An arginine sits on a strand of the bacterial large ribosomal subunit protein uL18, in a site it shares with two tyrosines, a phenylalanine and several polar residues. This protein is the target, and the binder is a 118-residue nanobody.

Target sequence: MITKVAKKERTRKRHQRMRNKVVGTKERPRLSVYKSNKHIYAQLIDDTDSKTLVFCSTLQPALKKEIKTTWTKDAAKKIGEIVAQDALKKGYKKVVFDRGGNKYHGKILAFADGARSAGLEF

Starting binder: EVKLVESGGGLVQPGGSLRLSCAASGFSSIFLMMGWYRQTPGKQRDLVADIIPDGVTNYGDSVKGRFTISRDNTKNTVYLQMNSLKPEDTAVYYCAARVDINTDGRYWGQGTQVTVSS

The predicted pose of the binder on its target:
């Protein structure tokens, strides 16, 4: 059940709500991952200010030498490593992982392994 | 503070064209999803089109082939080229942007009126 209050893109009542909604703060930001058919996008987000603290994606030209095929498990792992390295440089170590409805296996698992291996805690 | 400012709406004859623009400010990175919705009185906001940074698009069925969405990632700006406009395209068009896809949080513009009438 997703509805209730008049607003269609809404979120107000309680009925069908994903109690699993993940919220990042400045102290423990949300590590979000999204995969399209050809690219992987990772962000570290402070939801209290609606700010992206770190962004990394296979779309970025700077990663072409390291990531030749952008939709593989290896690419996902590399993106996880890079976003984590950038997060640590900015002082973020403890995060809350948001897999965005994706199953925790395959590329998402590889992404998480990369981020943990680089030092993020979640 | 994030703000979305639409432009390009107006009155146009059937068969005509309009180009909408929406510029986002107050955000220092990239919105993962930007798009356009439209609403007529008494109805829900309907998806017109959306787009992610690598150019993958999604269109509402009634506008496929006539409308084209695009974005400039360096300016956080999204555009909607509307061709072959019909009276049923008359609506308030709202720009929308999301930091990521995993949350319900969406930023909305105030809307721009598009009227297709002779």
């Amino acid at each position: 059940m997703i509805t209730k209050v008049a607003k269609k893109e809404r979120t107000r009542k309680r009925h069908q709500r994903m109690r699993n909604k993940v919220v990042g703060t400045k102290e423990r930001p949300r590590l979000s991952v999204y995969k399209s058919n050809k690219h992987i996008y990772a962000q570290l987000i402070d939801d209290t200010d609606s700010k992206t603290l770190v962004f990394c994606s296979t779309l970025q030209p700077a990663l072409k030498k390291e990531i030749k095929t952008t939709w593989t498990k290896d690419a996902a792992k590399k993106i996880g490593e890079i976003v984590a390295q950038d997060a640590l440089k900015k002082g973020y170590k403890k995060v809350v992982f948001d897999r965005g409805g994706n199953k925790y296996h395959g590329k998402i698992l590889a992404f998480a392994d990369g981020a943990r291996s680089a030092g993020l805690e979640f | 503070e994030v703000k979305l400012v639409e432009s390009g709406g107006g009155l146009v004859q059937p068969g005509g064209s309009l180009r909408l623009s929406c510029a986002a400010s107050g955000f220092s990175s990239i919105f993962l999803m930007m798009g356009w919705y439209r609403q007529t009185p008494g109805k829900q906001r309907d998806l017109v089109a959306d787009i992610i940074p690598d150019g993958v698009t999604n269109y509402g069925d009634s506008v496929k082939g006539r409308f084209t969405i695009s974005r400039d990632n360096t300016k956080n700006t999204v555009y909607l080229q509307m061709n072959s406009l019909k009276p049923e395209d008359t609506a308030v068009y709202y720009c929308a942007a999301r930091v990521d896809i995993n949350t319900d949080g969406r930023y909305w513009g105030q809307g721009t009126q598009v009227t297709v009438s002779s």

All structures and binding outcomes here are computed predictions, and none has been measured. Numbering runs sequentially along each chain and follows no antibody scheme. Every mutation is in the binder, and each trial starts from the incumbent, the best design so far.

Problem 1. Would ordering V99P give me a better binder than the starting design?

Solution. No, it is predicted to be worse. In CDR3, V99 rests against target I45 while its backbone hydrogen-bonds to target Q43. Proline restricts the backbone and may not suit the loop as it stands, but the variant cannot be placed reliably, so the cause is uncertain.

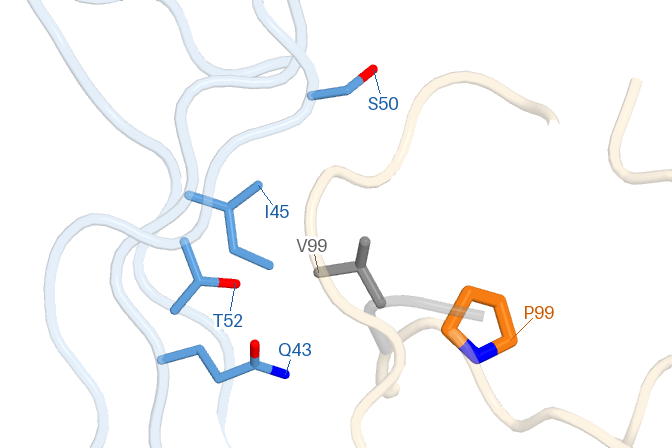
V99P near target Q43, I45, S50 and T52, with the old side chain gray, the new one orange and target residues blue. These views use one predicted model apiece and draw its polar contacts as dashes; the text goes by what most predictions agree on, which may be fewer bonds.

Problem 2. Does I52M/I101V strengthen binding to the target?

Solution. No, modelled binding gets weaker. Binder I52 only grazes target Y34, S36 and Y41, whereas I101 lies against Y34. A shorter valine might cover that ring less well, but the variant has no dependable pose and either mutation could be responsible.

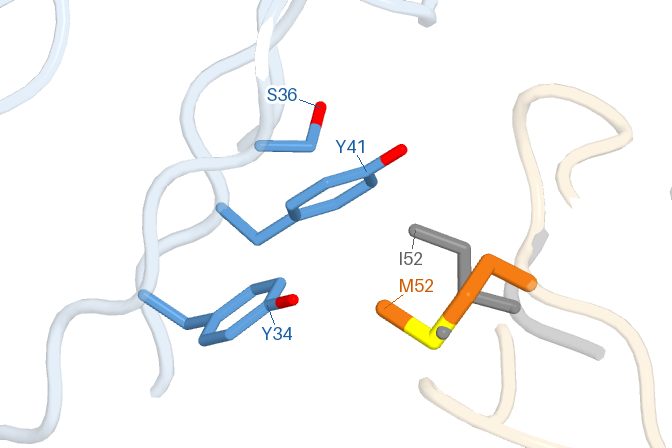
I52M beside target Y34, S36 and Y41.

Problem 3. Is the binder worse than the incumbent after V99M/D104Y?

Solution. No, it is expected to bind about the same. M99 keeps the backbone bond to target Q43 and trades I45 for S50 and K51, while binder N102 stops leaning on target D98. Neither residue at 104 makes steady contact. Gains and losses may cancel, and the starting design stays.

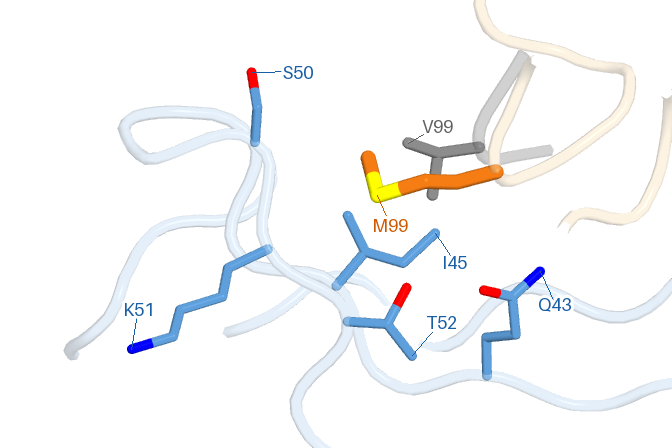
V99M among target Q43, I45, S50 and K51.

Problem 4. How does S29F/T103I compare with the incumbent in affinity?

Solution. Its predicted affinity falls short. Binder S29 sits against target T52, and T103 just reaches target R30. Both small hydroxyl side chains become larger and hydrophobic, perhaps a poor match for these polar neighbors, though the new arrangement is too uncertain to tell.

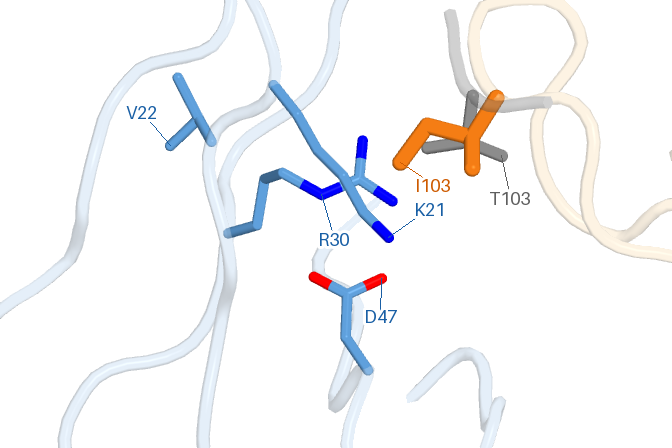
T103I near target K21, V22, R30 and D47.

Problem 5. Would ordering L32V/R106K give me a better binder than I have now?

Solution. No, the prediction is a worse binder. L32 in CDR1 nestles against target Y34 and Y41, while binder R106 has no steady partner. Valine may be too short to span both rings, an inference with no trustworthy pose to check it against.

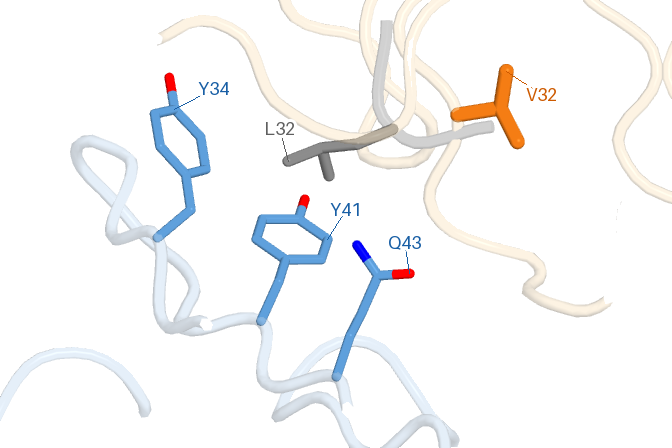
L32V, laid onto the earlier design's pose, with target Y34, Y41 and Q43.

Problem 6. Does I101M strengthen binding?

Solution. Yes, it strengthens predicted binding and is carried forward. Like isoleucine, M101 lies against target Y34, but the pose shifts. Binder N102 exchanges its earlier hydrogen bond to target D98 for bonds to the backbone of target V33 and D98. Flexible, unbranched methionine plausibly lets CDR3 settle against the strands while still covering the tyrosine.

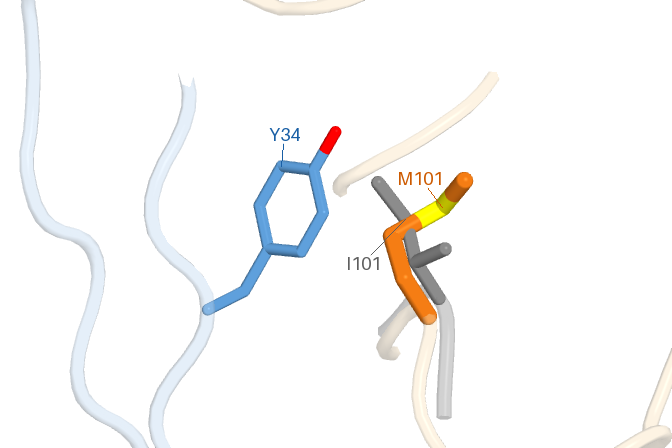
I101M beside target Y34.

Problem 7. Is the binder worse than the incumbent after I52L/D100W?

Solution. Yes, it is computed to bind far worse. Binder D100 forms a salt bridge with target R30, hydrogen-bonds to S32 and touches I45, while binder I52 makes only glancing contact. No reliable pose emerges, but replacing a small acid with bulky, neutral tryptophan is the likelier cause.

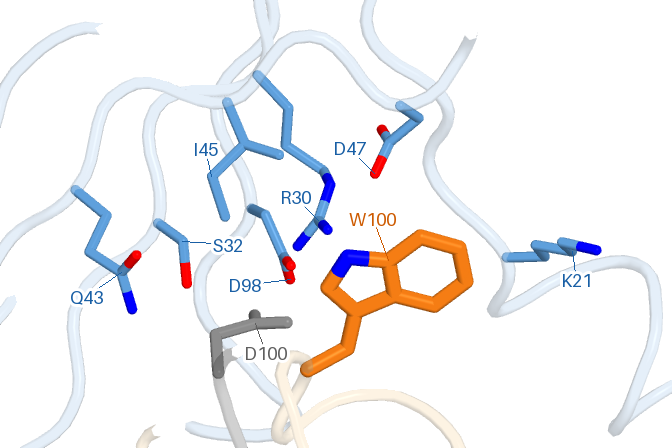
D100W among target R30, S32, Q43, I45 and D98.

Problem 8. How does the affinity of P53M/D104A compare with the incumbent's?

Solution. It is predicted to outperform the incumbent, and both mutations stay. In CDR2, P53 meets target Y41, whereas M53 reaches target F55, an aromatic surface suited to a long nonpolar side chain. A104 brushes target R19, where aspartate had no steady contact, and binder S29 gains a hydrogen bond to the backbone of target S50. Either mutation may contribute.

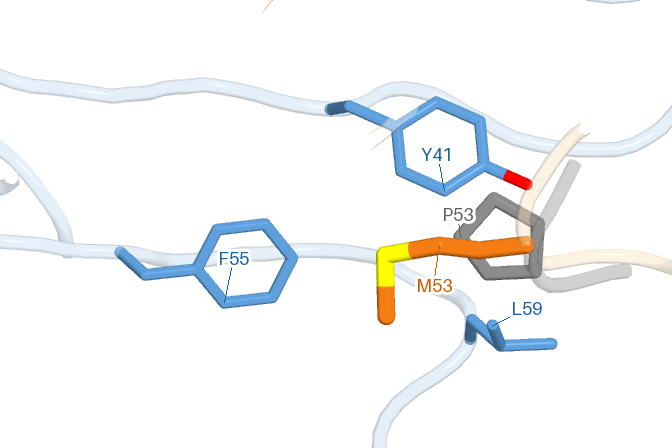
P53M with target Y41, F55 and L59.

Problem 9. Would ordering D100N/A104P give me a better binder?

Solution. No, a far worse one is predicted. N100 still engages target S32 and I45 and adds a hydrogen bond to Q43, but the salt bridge to target R30 disappears. P104 presses on target R19, and binder T103 bonds to R30. Meanwhile, binder V99 leaves target I45, and N102 loses its bond to the backbone of target D98. The missing charge probably outweighs the new contacts, although proline could also distort the loop.

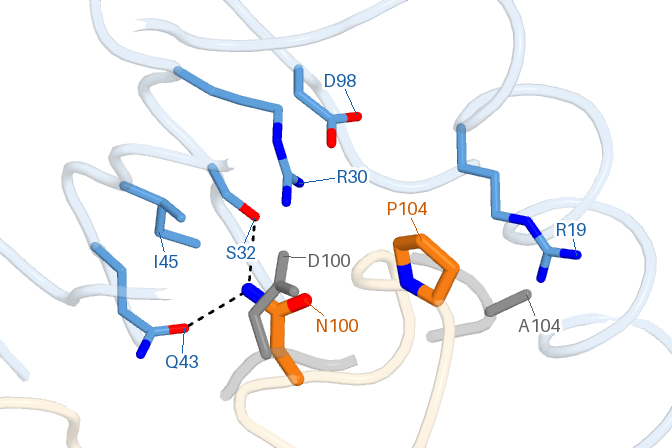
D100N/A104P near target R19, R30, S32, Q43 and I45.

Problem 10. Does T103S/G105R strengthen binding to the target?

Solution. Yes, computed binding strengthens, making this the incumbent. S103 skims target R19 and R30 just as threonine does. R105 lightly touches target D47 and S50, where glycine had no steady partner. Attraction between the arginine and D47 may help, but such faint contacts do not fully explain the gain.

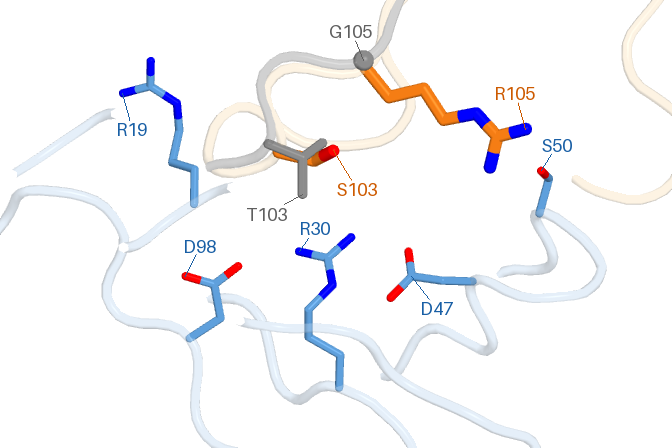
T103S/G105R with target R19, R30, D47 and S50.

Problem 11. Does I30W/M53F leave the binder worse than the incumbent?

Solution. Yes, it is modelled to bind worse. Binder I30 contacts target T52 and F55, but W30 keeps only F55. F53 meets the same target residues that methionine now does, Y41, F55 and L59, and binder D54 gains contact with Y41. The rigid rings add no partners of their own and may fit less comfortably than aliphatic chains.

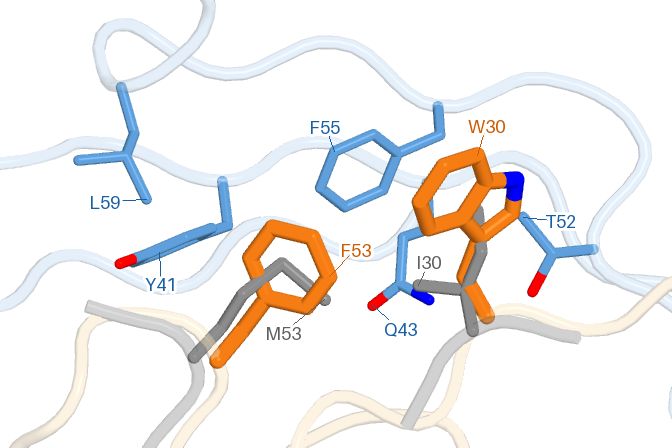
I30W/M53F among target Y41, T52, F55 and L59.

Problem 12. How does M53P/T57A compare with the incumbent in affinity?

Solution. It falls short in the prediction. Restoring proline keeps target Y41 but gives up F55 and L59, and target T52 passes from binder I30 to S29. Position 57 has no steady contact before or after, so the smaller hydrophobic patch at 53 is the probable reason.

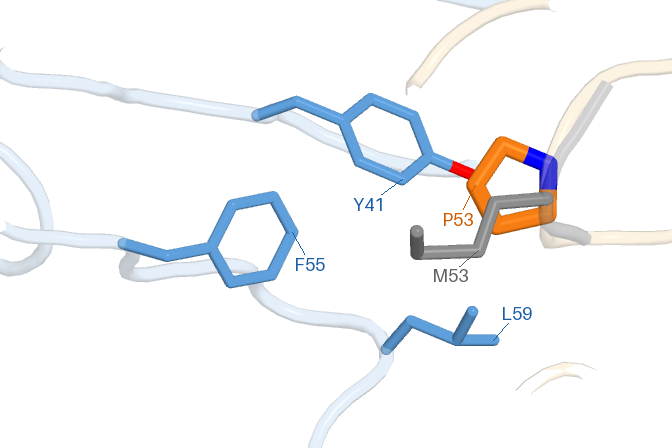
M53P beside target Y41, F55 and L59.

Problem 13. Would ordering L32G/Y107R give me a better binder than I have now?

Solution. No, it is expected to be far worse. Glycine gives up leucine's hold on target Y34 and Y41. R107 hydrogen-bonds to target S50 as tyrosine does, but no longer rests against it. The pose shifts: binder I30 swaps its side-chain contacts for backbone bonds to target T52, and binder D54 loses a bond to Y41 while meeting F55. Uncovering the two target tyrosines may be the main cost.

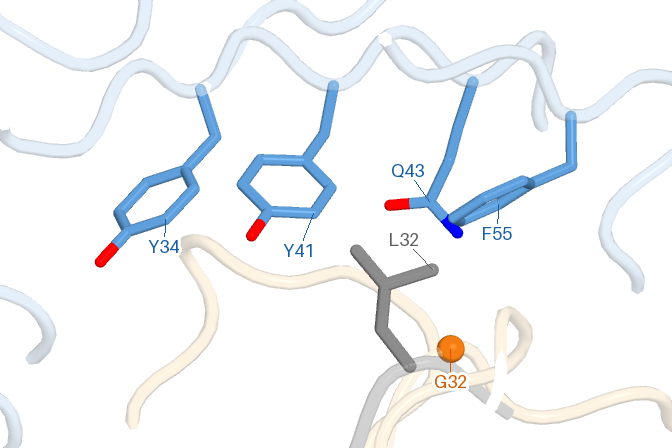
L32G near target Y34, Y41, Q43 and F55.

Problem 14. Does S28G/V99P strengthen binding?

Solution. Yes, predicted binding is stronger, and the pair is kept. P99 retains the backbone bond to target Q43 but releases I45, and G28 drops serine's faint contacts with target K51 and T52. Binder F27 now spreads over target I45, S50 and T52, while D100 sits less snugly against target S32. V99P alone fared worse in trial 1, so context appears to matter: glycine may free CDR1 to move F27 inward, or the intervening mutations may accommodate proline.

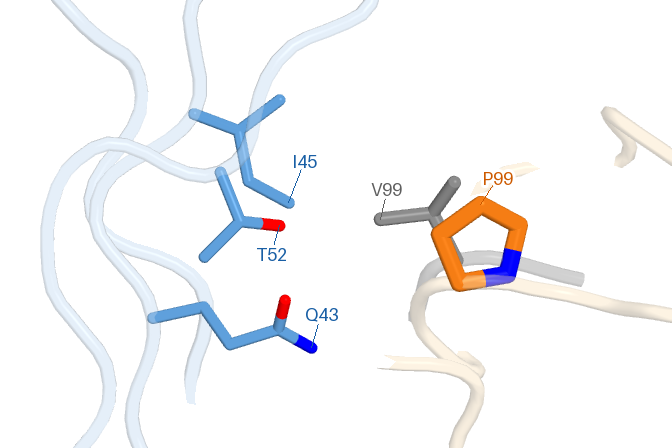
V99P with target Q43, I45 and T52.

Problem 15. Is the binder worse than the incumbent after D54L/M101H?

Solution. Yes, its computed binding is far worse. Binder D54 hydrogen-bonds to target S36, touches H39 and bonds through its backbone to Y41, while M101 covers target Y34. Leucine cannot make the side-chain bond, and histidine is more polar and less pliable than methionine. Both could hurt, but the variant's placement remains unresolved.

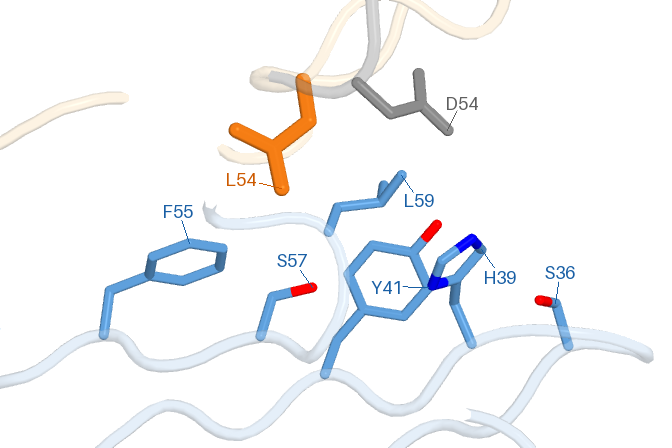
D54L among target S36, H39, Y41 and L59.

Problem 16. How does F27W/I30H measure up to the incumbent in affinity?

Solution. Its modelled affinity is lower. W27 stays against target S50, K51 and T52 and hydrogen-bonds to T52, but loses I45. H30 keeps target F55 and loses T52. Each replacement sheds a partner, suggesting that phenylalanine and isoleucine follow these strands more closely.

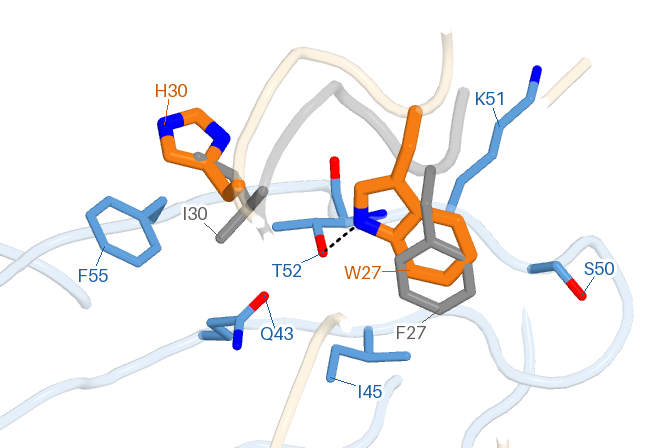
F27W/I30H near target I45, S50, K51, T52 and F55.

Problem 17. Would ordering F27N/L32N get me a better binder?

Solution. No, it is predicted to be far worse. F27's broad contact with target I45, S50, K51 and T52 shrinks to a light touch on K51. N32 keeps target Y41 but loses Y34. Small, polar asparagine presumably cannot replace the nonpolar surface that CDR1 buries here.

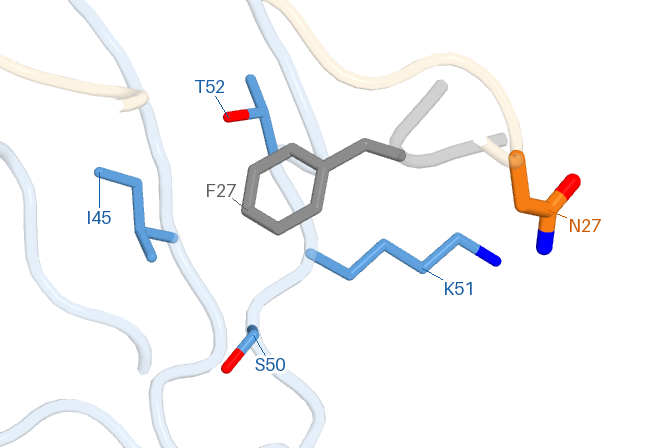
F27N beside target I45, S50, K51 and T52.

Problem 18. Does P99Y/S103R strengthen binding to the target?

Solution. No, modelled binding gets much weaker. Y99 keeps the bond to target Q43 and engages S50, and binder G28 gains a backbone bond to target T52. However, binder F27 no longer lies against I45, S50 or T52. R103 forms a salt bridge with target D47 but presses on the positively charged target R30, which serine only grazes. Displacement of F27 and charge repulsion are both plausible costs.

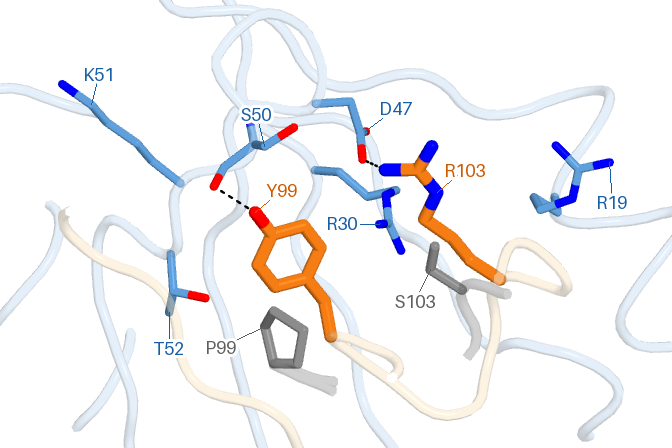
P99Y/S103R among target R30, D47, S50 and T52.

Problem 19. Is the binder worse than the incumbent after F27D/D54E?

Solution. Yes, it is expected to bind worse. D27 holds none of phenylalanine's contacts. The longer E54 keeps target S36 and H39, hydrogen-bonds to Y41, and rests against Y41 and L59. The loss at 27 probably dominates, leaving glutamate's own effect unknown.

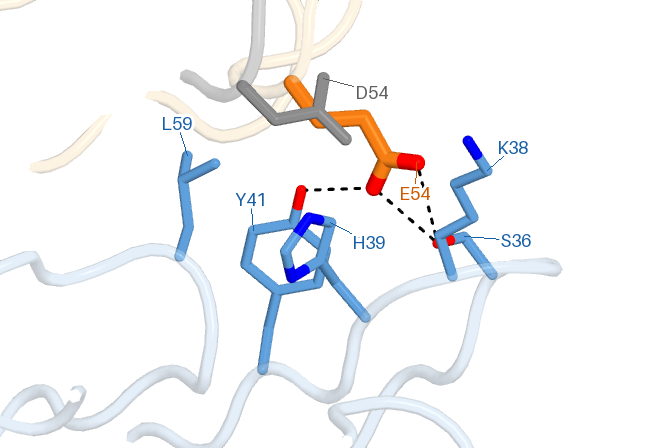
D54E with target S36, H39, Y41 and L59.

The best design overall comes from trial 14. It carries S28G/P53M/V99P/I101M/T103S/D104A/G105R, has a confidently modelled interface and is predicted to bind far better than the start.

Final binder: EVKLVESGGGLVQPGGSLRLSCAASGFGSIFLMMGWYRQTPGKQRDLVADIIMDGVTNYGDSVKGRFTISRDNTKNTVYLQMNSLKPEDTAVYYCAARPDMNSARRYWGQGTQVTVSS

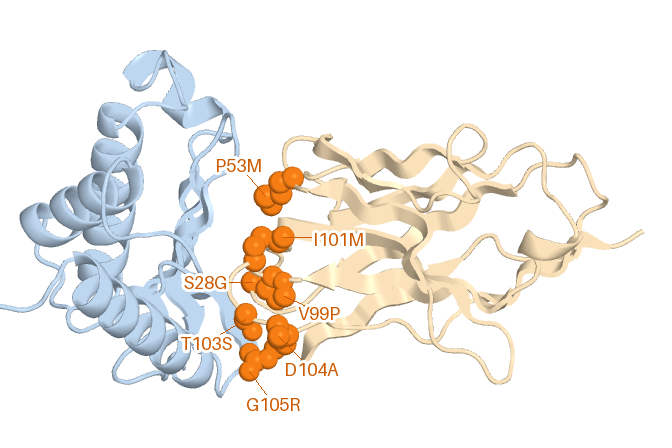
The final complex, with the target pale blue, the binder pale orange and side chains that differ from the start as orange spheres.

Against this target, the predictions favor a polar anchor in CDR3 supported by hydrophobic contacts from all three loops. Binder D100 pairs with target R30, despite the nearby negative charge of target D98, and binder N102 hydrogen-bonds to target S32 and the backbone of V33 and D98. In the final model, binder R105 forms a salt bridge with target D47, and binder D54 bonds to target S36.

The favored nonpolar side chains are phenylalanine at 27 for target I45 and S50 to T52, isoleucine at 30 for target T52 and F55, and leucine at 32 for target Y34 and Y41. Flexible methionines at 53 and 101 also meet the target's aromatic rings. Of the retained mutations, only I101M shows its benefit in isolation, and proline at 99 is favored only alongside G28 in the later design.

Though they rest mostly on paired mutations, the predictions argue against removing the acid at 100 or 54, putting small or polar residues at 27 or 32, introducing larger rings at 27, 30, 53 or 99, and pressing a positive charge against target R30.